# Reading an antibody interface, substitution by substitution

Our target was the pentatricopeptide repeat-containing protein At5g15300-like, from Petrosaviidae.

Target sequence: MIRKSRRKREHAEIWPWCRSLRALRQIHGLMVVRGFLSDPSTLRELIFCSAISIPFAMPYALQLFDQIPHPDLFIWNTVIRGAAHTATPLDAVSLFSRMELSGARPNKLTFPFLLRACTKLSSPFLGSQFHSKILKLG

Starting antibody Fv, numbered sequentially along VH and along VL: VH: QVQLQESGPGLVAPSQSLSITCTVSGFSLTSDNVNWVRQPPGKGLEWLGMILPLGFTSYNSALKSRLSISKDNSKSQVFLKMNSLHTDDTARYYCARVVNPKTLYWGQGTTLTVSS VL: DIVLTQSPASLSASVGETVTITCRASGNIDNYLAWYQQKQGKSPQLLVYYASKLADGVPSRFSGSGSGTQYSLKINSLQPEDFGSYYCQHLDNLPTTFGGGTKLEIK

In silico complex, binder last:
């Protein structure tokens, strides 16, 4: 259920209530009928809610992510972070490969979650590759 | 160019079921929405429900037990299904797409008459 | 669910007059209200979104106002092409609902 007694405002105050898959679906539908899905900040919030805030909602995040033609850096880092905390952390490495192939450039925030994924995969080789990329960023 | 076009049976007997198809072009159902709205003759607009790219649906509360919205992304079609029709379900049925807060695309609508 | 009550249900006015149509919500909708115009035999057309913002191409003689539970659509200097029906719709929560409509007839 979405809270009703909001004062005149943008949609920003609804996102703290996005804490379950049911709430996420309601908020997503509401953003659609309001036409806010064209706003990049709405996409960032939906991705963050599904990839980070709500347990076991990463499949929703990935489906939404696959619909975004030019994800910004926040969205890339958020899905990599979310994937790194699932039972399949190799997905975070795969997302990083897609990021580089798309021409998006990682930043300092991209790699901590990839390093966590490498630890869960028990792959020191991948870990050292990501450490090298971090050092080149300065 | 964006287009939505409704098609349906035109005339249906009471207690039967309705299926109306919204065929879309100029956008992809994998990345966009469709809303359904109806209008009984001489009466106002009534929102029926919608379907999101991921298949999540939301329905008018009064009609929820009788409504089903589904889609076939590969055919660019959205389906409105309604069971247990009454004569009160006689209306023009529209599908619509919301693009942004100030831009909507509507189909031309298709008329359903529920009569013996 | 939010219920929207439009008034009047119908009205007649002469070209050049100013008319006001109201939409009352059963609960606070925080300016998430749209106004539509529908000419006979046509699909609805958006006039106003977020209570007071005009959609593209809408003449400036149309204006929306209000807050909380009380909203209005004003048409200044009524033109012959303004004949038709007008609907409000709330977008505060799902399910979204429409008002009952106002039929505007030009004398």
């Amino acid at each position: 259920m979405i809270r009703k007694s909001r004062r005149k405002r943008e949609h920003a105050e609804i996102w703290p209530w996005c804490r379950s898959l049911r709430a996420l679906r309601q908020i997503h539908g509401l953003m659609v009928v309001r036409g806010f899905l064209s706003d990049p900040s709405t996409l960032r919030e939906l991705i963050f809610c599904s990839a980070i805030s709500i347990p076991f909602a990463m499949p929703y995040a990935l489906q939404l992510f696959d619909q975004i033609p030019h994800p910004d850096l926040f969205i890339w880092n958020t899905v990599i972070r979310g994937a790194a905390h699932t039972a399949t952390p190799l997905d975070a490495v795969s997302l990083f490969s897609r990021m580089e192939l798309s021409g998006a450039r990682p930043n300092k925030l991209t790699f901590p979650f990839l390093l966590r994924a490498c630890t869960k995969l028990s792959s020191p080789f991948l870990g050292s590759q990501f450490h090298s990329k971090i050092l080149k960023l300065g | 160019q964006v287009q939505l076009q409704e098609s349906g049976p035109g005339l249906v007997a009471p207690s039967q079921s309705l299926s109306i198809t919204c065929t879309v072009s100029g956008f992809s159902l994998t990345s966009d929405n469709v809303n359904w709205v109806r209008q009984p003759p001489g009466k106002g607009l009534e929102w029926l429900g919608m379907i999101l790219p991921l298949g999540f649906t939301s329905y008018n509360s009064a009609l929820k037990s009788r409504l089903s919205i589904s889609k076939d992304n590969s055919k660019s079609q959205v389906f409105l299904k309604m069971n247990s029709l009454h004569t009160d379900d006689t209306a023009r049925y529209y599908c619509a797409r919301v693009v942004n807060p100030k831009t909507l695309y509507w189909g031309q609508g298709t008329t359903l008459t529920v009569s013996s | 669910d939010i219920v929207l009550t439009q008034s009047p249900a119908s009205l007649s006015a002469s070209v050049g007059e100013t008319v006001t149509i109201t939409c009352r919500a059963s609960g606070n909708i925080d300016n998430y209200l749209a106004w539509y115009q529908q000419k006979q035999g046509k699909s609805p057309q958006l006039l106003v979104y977020y209570a007071s913002k005009l959609a593209d191409g809408v003449p400036s003689r149309f204006s929306g106002s209000g807050s909380g539970t009380q909203y209005s659509l004003k048409i200044n200097s009524l033109q012959p092409e303004d004949f038709g029906s007008y609907y409000c719709q709330h977008l505060d929560n799902l399910p979204t609902t429409f008002g009952g409509g106002t039929k505007l007839e030009i004398k």

Every structure and binding effect here was computed rather than measured, and may be mistaken.

## 1. VH Ser31Arg/Phe56Met

The predicted outcome of VH Ser31Arg/Phe56Met for target engagement was an improvement over the starting design. In CDR-H2, VH Phe56 had rested against target Arg25. Methionine kept that contact and added target His28, perhaps because a flexible chain fitted the helix better than a ring. VH Leu54 also reached target Gln67, while VH Leu52 left Gly29. At VH 31, arginine only grazed target Gln67, as serine had. Both substitutions went forward in the new incumbent.

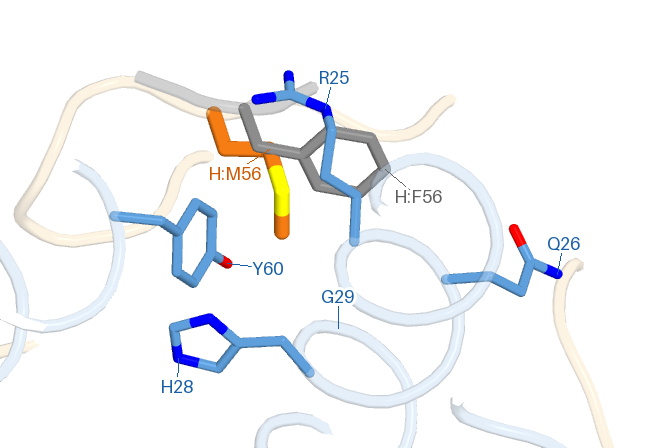
VH Phe56Met near target Arg25 and His28, with the old side chain gray, the new one orange and target residues blue. These views use one predicted model apiece and draw its polar contacts as dashes; the text counts only contacts that most of the models share.

## 2. VH Arg31Thr with VL Leu94Ile

This variant behaved in the model as a severely compromised binder. VL Leu94, in CDR-L3, had nestled against target Gly29, Leu30 and Val33, whereas VH Arg31 was peripheral. Isoleucine branches closer to the backbone and may have fitted that greasy patch poorly. With no reliable pose, however, we couldn't separate the substitutions.

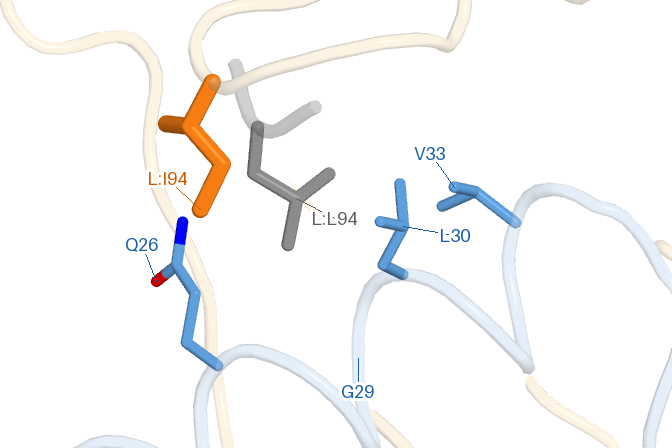
VL Leu94Ile laid onto the incumbent's pose, near target Gly29, Leu30 and Val33.

## 3. VH Val98Tyr with VL Leu94Ala

I'd call this pair a heavy loser for predicted binding. The model couldn't place it with confidence. Alanine probably left the patch beneath VL 94 underfilled, and tyrosine may have crowded CDR-H3, where VH Val98 had skimmed target Val32 through Gly35.

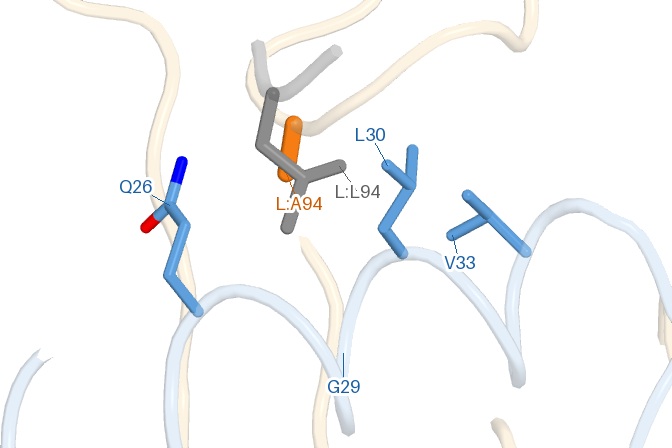
VL Leu94Ala laid onto the incumbent's pose, beside target Leu30 and Val33.

## 4. VL Leu91Tyr/Asn93Phe/Leu94Gly

Honestly, this mutant looked like a big step backward in the predictions. VL Leu91 had leaned on target Val33 and hydrogen-bonded through its backbone to Arg34, while VL Asn93 had brushed target Leu30. Adding rings there and removing the VL 94 side chain plausibly spoiled the fit of CDR-L3, though no dependable pose emerged to show it.

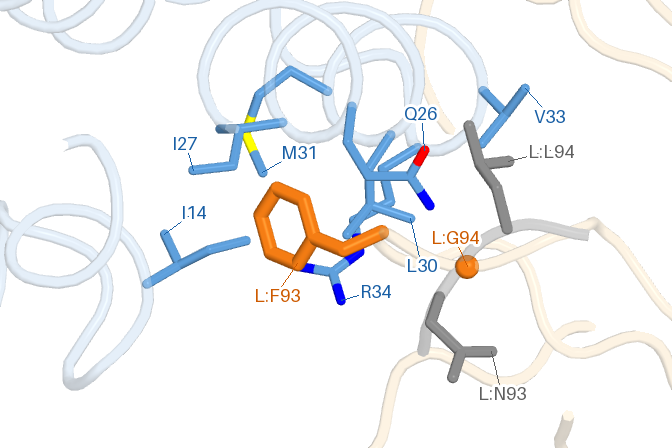
VL Asn93Phe/Leu94Gly laid onto the incumbent's pose, near target Leu30, Val33 and Arg34.

## 5. VH Leu52Asn with VL Asp92Tyr

Our model estimated that this pair sharply diminished binding. VH Leu52 had covered target His28 and Val32, a job ill suited to polar asparagine. VL Asp92 had made a backbone hydrogen bond to target Arg34, and tyrosine removed the negative charge beside that arginine. Either could have mattered, since the variant's position remained uncertain.

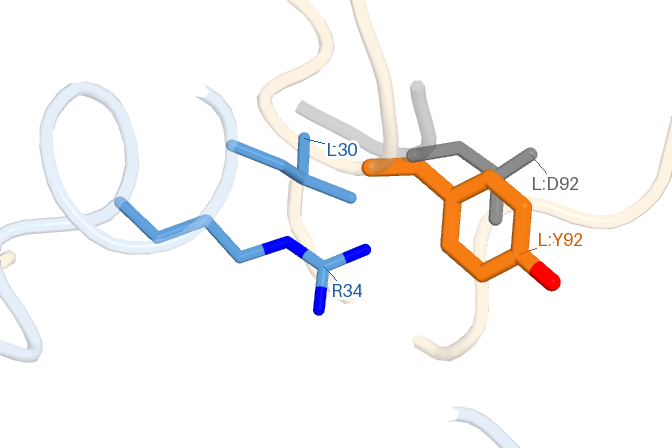
VL Asp92Tyr laid onto the incumbent's pose, near target Leu30 and Arg34.

## 6. VH Met56Val with VL Asp92Glu

This pair was a gain for predicted binding. VL Glu92 kept the backbone hydrogen bond to target Arg34 and added a salt bridge, presumably thanks to its longer reach. VH Val56 stayed against target Arg25 but exchanged His28 for Tyr60, and VH Leu52 recovered target Gly29. The salt bridge was an attractive explanation, though it wasn't tested alone. We carried both substitutions forward.

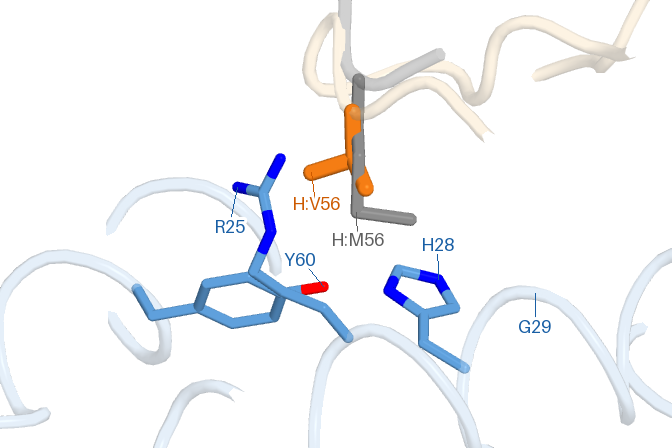
VH Met56Val among target Arg25, His28 and Tyr60.

## 7. VH Pro53Leu/Leu54Pro with VL Asp30Glu

For engagement of the target, the computed outcome of these substitutions was an improvement. VH Pro53 had made no lasting contact, but leucine there settled against target His28, Tyr60 and Gln63. Next door, VH Leu54 had spanned target Tyr60, Gln63, Leu64 and Gln67, and proline retained only Gln63. In effect, the hydrophobic anchor moved along the loop. VH Met50 also picked up target Val32.

In CDR-L1, VL Asp30 had sat near the like-charged target Glu13. Glutamate instead lightly met target Arg6, possibly easing repulsion. This variant became the incumbent.

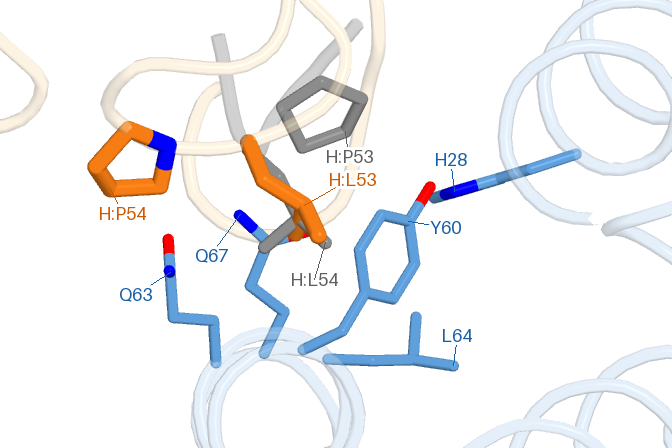
VH Pro53Leu/Leu54Pro near target His28, Tyr60 and Gln63.

## 8. VH Met50Trp/Val99Lys

Variant VH Met50Trp/Val99Lys behaved as a badly weakened binder in the calculation, with no trustworthy pose. VH Met50 had lain across target Gly29, Val32 and Val33. Glycine lets a partner come very close to a helix, and tryptophan may have been too bulky there. Lysine also brought a charge to VH 99, where valine had skirted target Gly35 and Ser38.

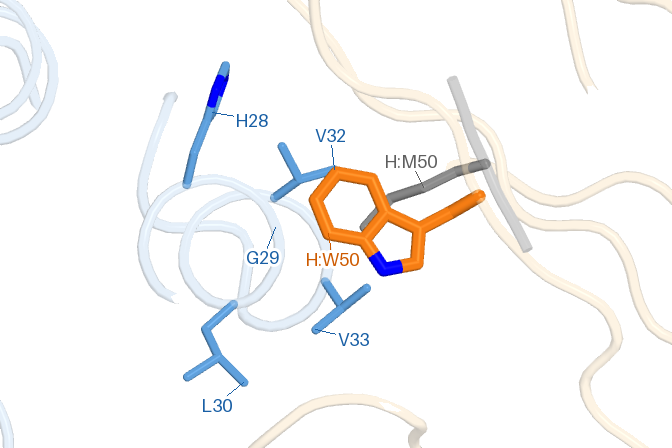
VH Met50Trp laid onto the incumbent's pose, over target Gly29, Val32 and Val33.

## 9. VH Arg31Ile with VL Tyr32Arg

I'd call this one a major loser for modelled binding. VL Tyr32 had hydrogen-bonded to target Glu10 and Arg34 while lying against Arg34 and Phe36. Arginine formed a salt bridge with Glu10, but lost Phe36 and put positive charge beside Arg34.

The pose shifted, and VH 31 traded target Pro69 for Leu37 and Leu43. VH Met50 lost target Gly29 and Val33, and VH Val98 also left Val33. New contacts, including VH Lys71 with target Gln67, apparently didn't compensate.

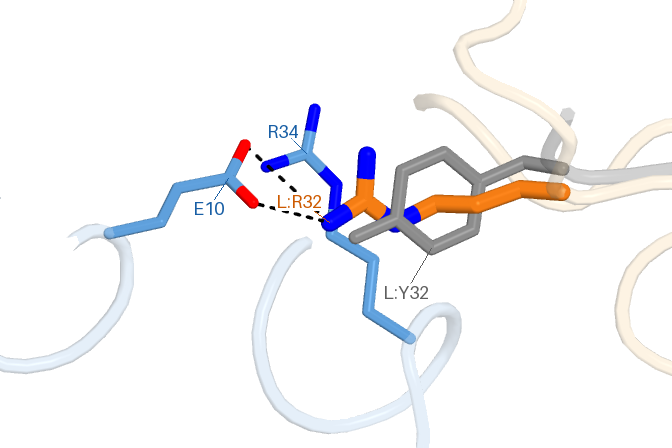
VL Tyr32Arg near target Glu10 and Arg34, with the old binder laid onto the new pose.

## 10. VH Leu53Val/Pro54Leu with VL Asn93Ser

Honestly, the predictions made this mutant look like a step backward. Leucine at VH 54 regained target Tyr60 and Leu64, but the shorter VH Val53 only grazed target His28 and Gln67. VL Ser93 remained marginal, near target Leu30. VH Val56 lost target Tyr60, and the salt bridge from VL Glu92 to target Arg34 disappeared. This suggested that leucine served better at VH 53 than at 54, although the lost bridge could also have contributed.

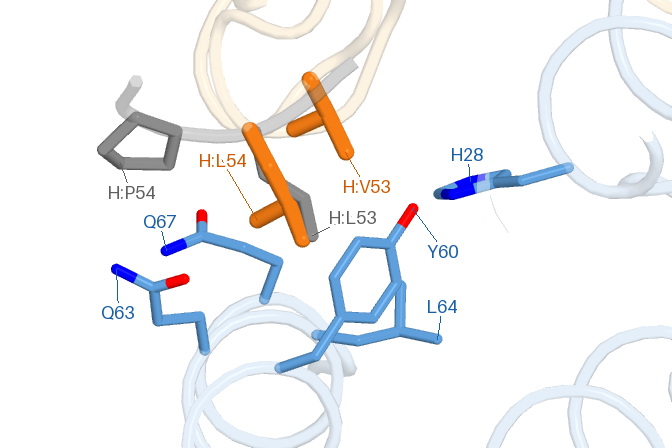
VH Leu53Val/Pro54Leu near target His28, Tyr60, Gln63 and Leu64.

## 11. VH Leu53Val with VL Tyr32Lys/Leu91Glu

The model estimated that this combination greatly diminished binding, and it offered no credible placement. Valine again shortened the CDR-H2 anchor. Lysine put a positive charge where tyrosine had met target Arg34 and Phe36, and glutamate replaced a leucine resting on target Val33. Each was a plausible liability.

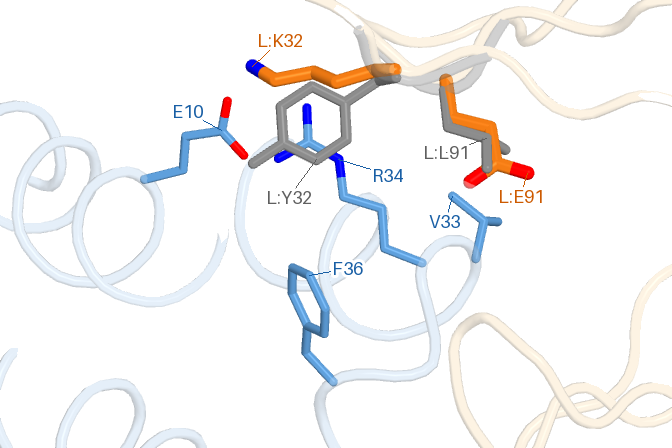
VL Tyr32Lys/Leu91Glu laid onto the incumbent's pose, near target Val33, Arg34 and Phe36.

## 12. VL Tyr32Leu/Asn93Thr

VL Tyr32Leu/Asn93Thr was roughly binding-neutral in the model. Leucine stayed against target Arg34 but gave up Phe36 and tyrosine's hydrogen bonds, while threonine just brushed target Leu30. Elsewhere, VH Trp47 replaced VH Val98 against target Val33, and VH Leu53 and Pro54 gained contacts with target Gln67 and Gln63, respectively. So the hydrogen bonds at VL 32 seemed dispensable, and the earlier arginine and lysine may have suffered from their charge. The incumbent stayed.

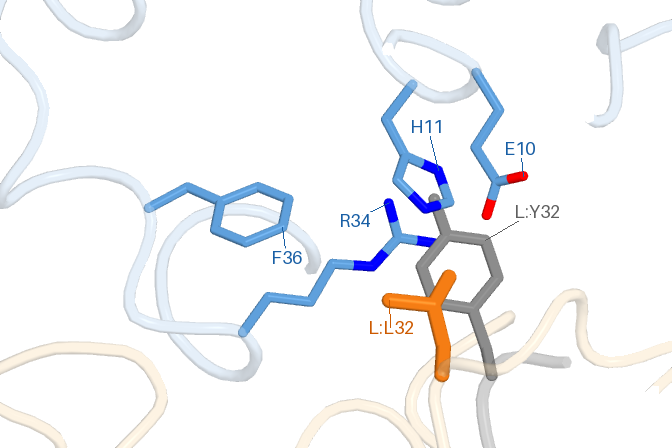
VL Tyr32Leu near target Glu10, Arg34 and Phe36.

## 13. VH Thr30Ser/Thr57Gly with VL Asn93Lys

The predicted result of these substitutions for target engagement was an improvement. VH 30 remained at the fringe of target Gln67, VH 57 made no persistent contact, and VL Lys93 only skimmed target Leu30. VH Leu52 exchanged target Val32 for Arg25, and VH Leu53 reached Gln67. Meanwhile, VH Val98 left target Val33, and VL Tyr32 lost its hydrogen bond to target Arg34. These contacts didn't really explain the gain. All three substitutions entered the incumbent.

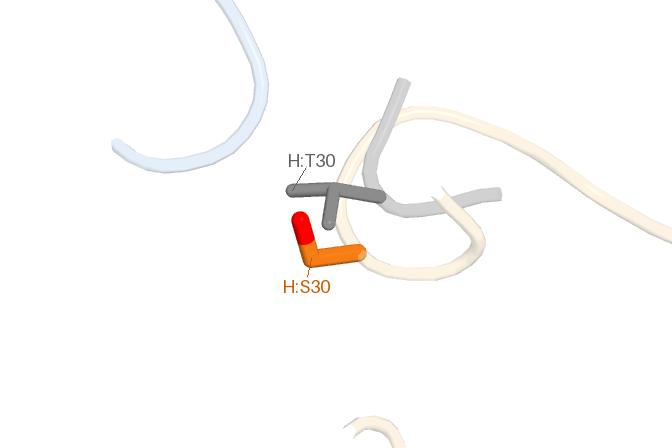
VH Thr30Ser, with no target residue close enough to be drawn.

## 14. VH Asn35Tyr with VL Leu94Thr

This variant behaved as a compromised binder in our predictions. VH Tyr35 pressed against target Val33, which asparagine had only approached. VL Thr94 kept target Leu30 and Val33 and added hydrogen bonds to Gln26, but lost Gly29. Other contacts shuffled, with VH Leu53 leaving target Gln67 and VL Tyr32 leaving Phe36. Perhaps the new hydrogen bonds couldn't replace leucine's fit, though the tyrosine might equally have been responsible.

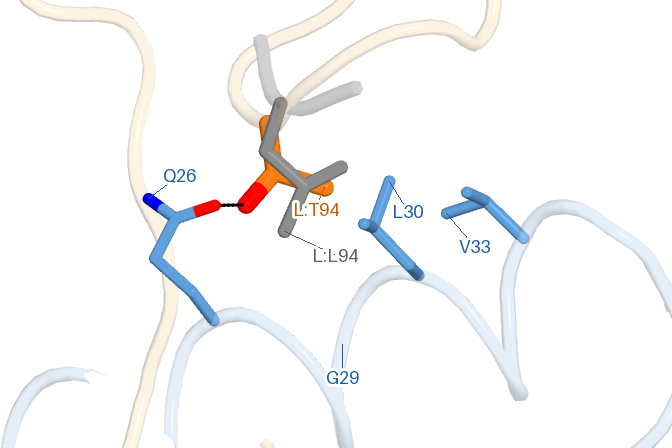
VL Leu94Thr near target Gln26, Gly29, Leu30 and Val33.

## What this target wants from a binder

The best design was variant 13, predicted to bind far better than the start, with a confidently modelled interface. It carried VH Thr30Ser/Ser31Arg/Pro53Leu/Leu54Pro/Phe56Val/Thr57Gly and VL Asp30Glu/Asp92Glu/Asn93Lys.

Final sequence: VH: QVQLQESGPGLVAPSQSLSITCTVSGFSLSRDNVNWVRQPPGKGLEWLGMILLPGVGSYNSALKSRLSISKDNSKSQVFLKMNSLHTDDTARYYCARVVNPKTLYWGQGTTLTVSS VL: DIVLTQSPASLSASVGETVTITCRASGNIENYLAWYQQKQGKSPQLLVYYASKLADGVPSRFSGSGSGTQYSLKINSLQPEDFGSYYCQHLEKLPTTFGGGTKLEIK

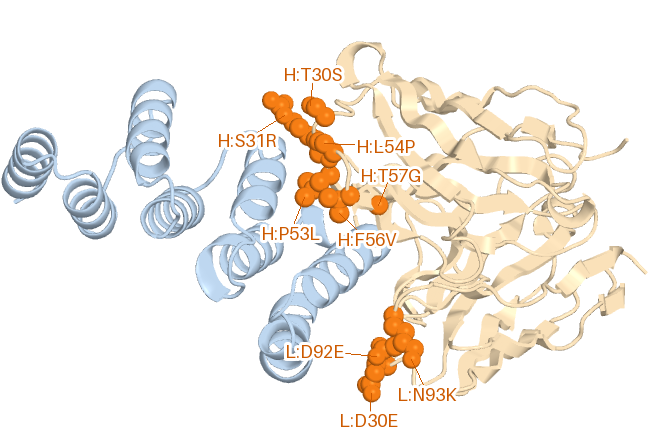
The final complex, with the target pale blue, the binder pale orange and side chains that differ from the start as orange spheres.

Because substitutions always came in groups, the preferences at single positions remained inferences. The predictions favored medium-sized hydrophobic side chains over the target helix from Arg25 to Val33: VH Met50, Leu52 and Val56, and VL Leu91 and Leu94. Every variant that replaced VL Leu94 fared worse.

At target His28, Tyr60, Gln63, Leu64 and Gln67, they favored leucine at VH 53 followed by proline, with VH Arg31 alongside at target Gln67 and Pro69. Around target Arg34, they favored backbone hydrogen bonds from VL 91 and 92, a glutamate at VL 92, and an uncharged tyrosine or leucine at VL 32. VL 93 tolerated several polar side chains.

The changes to avoid, by these predictions, were positive charge at VL 32, shortening VH Leu53, and bulky rings or polar replacements along the closely fitted hydrophobic helix.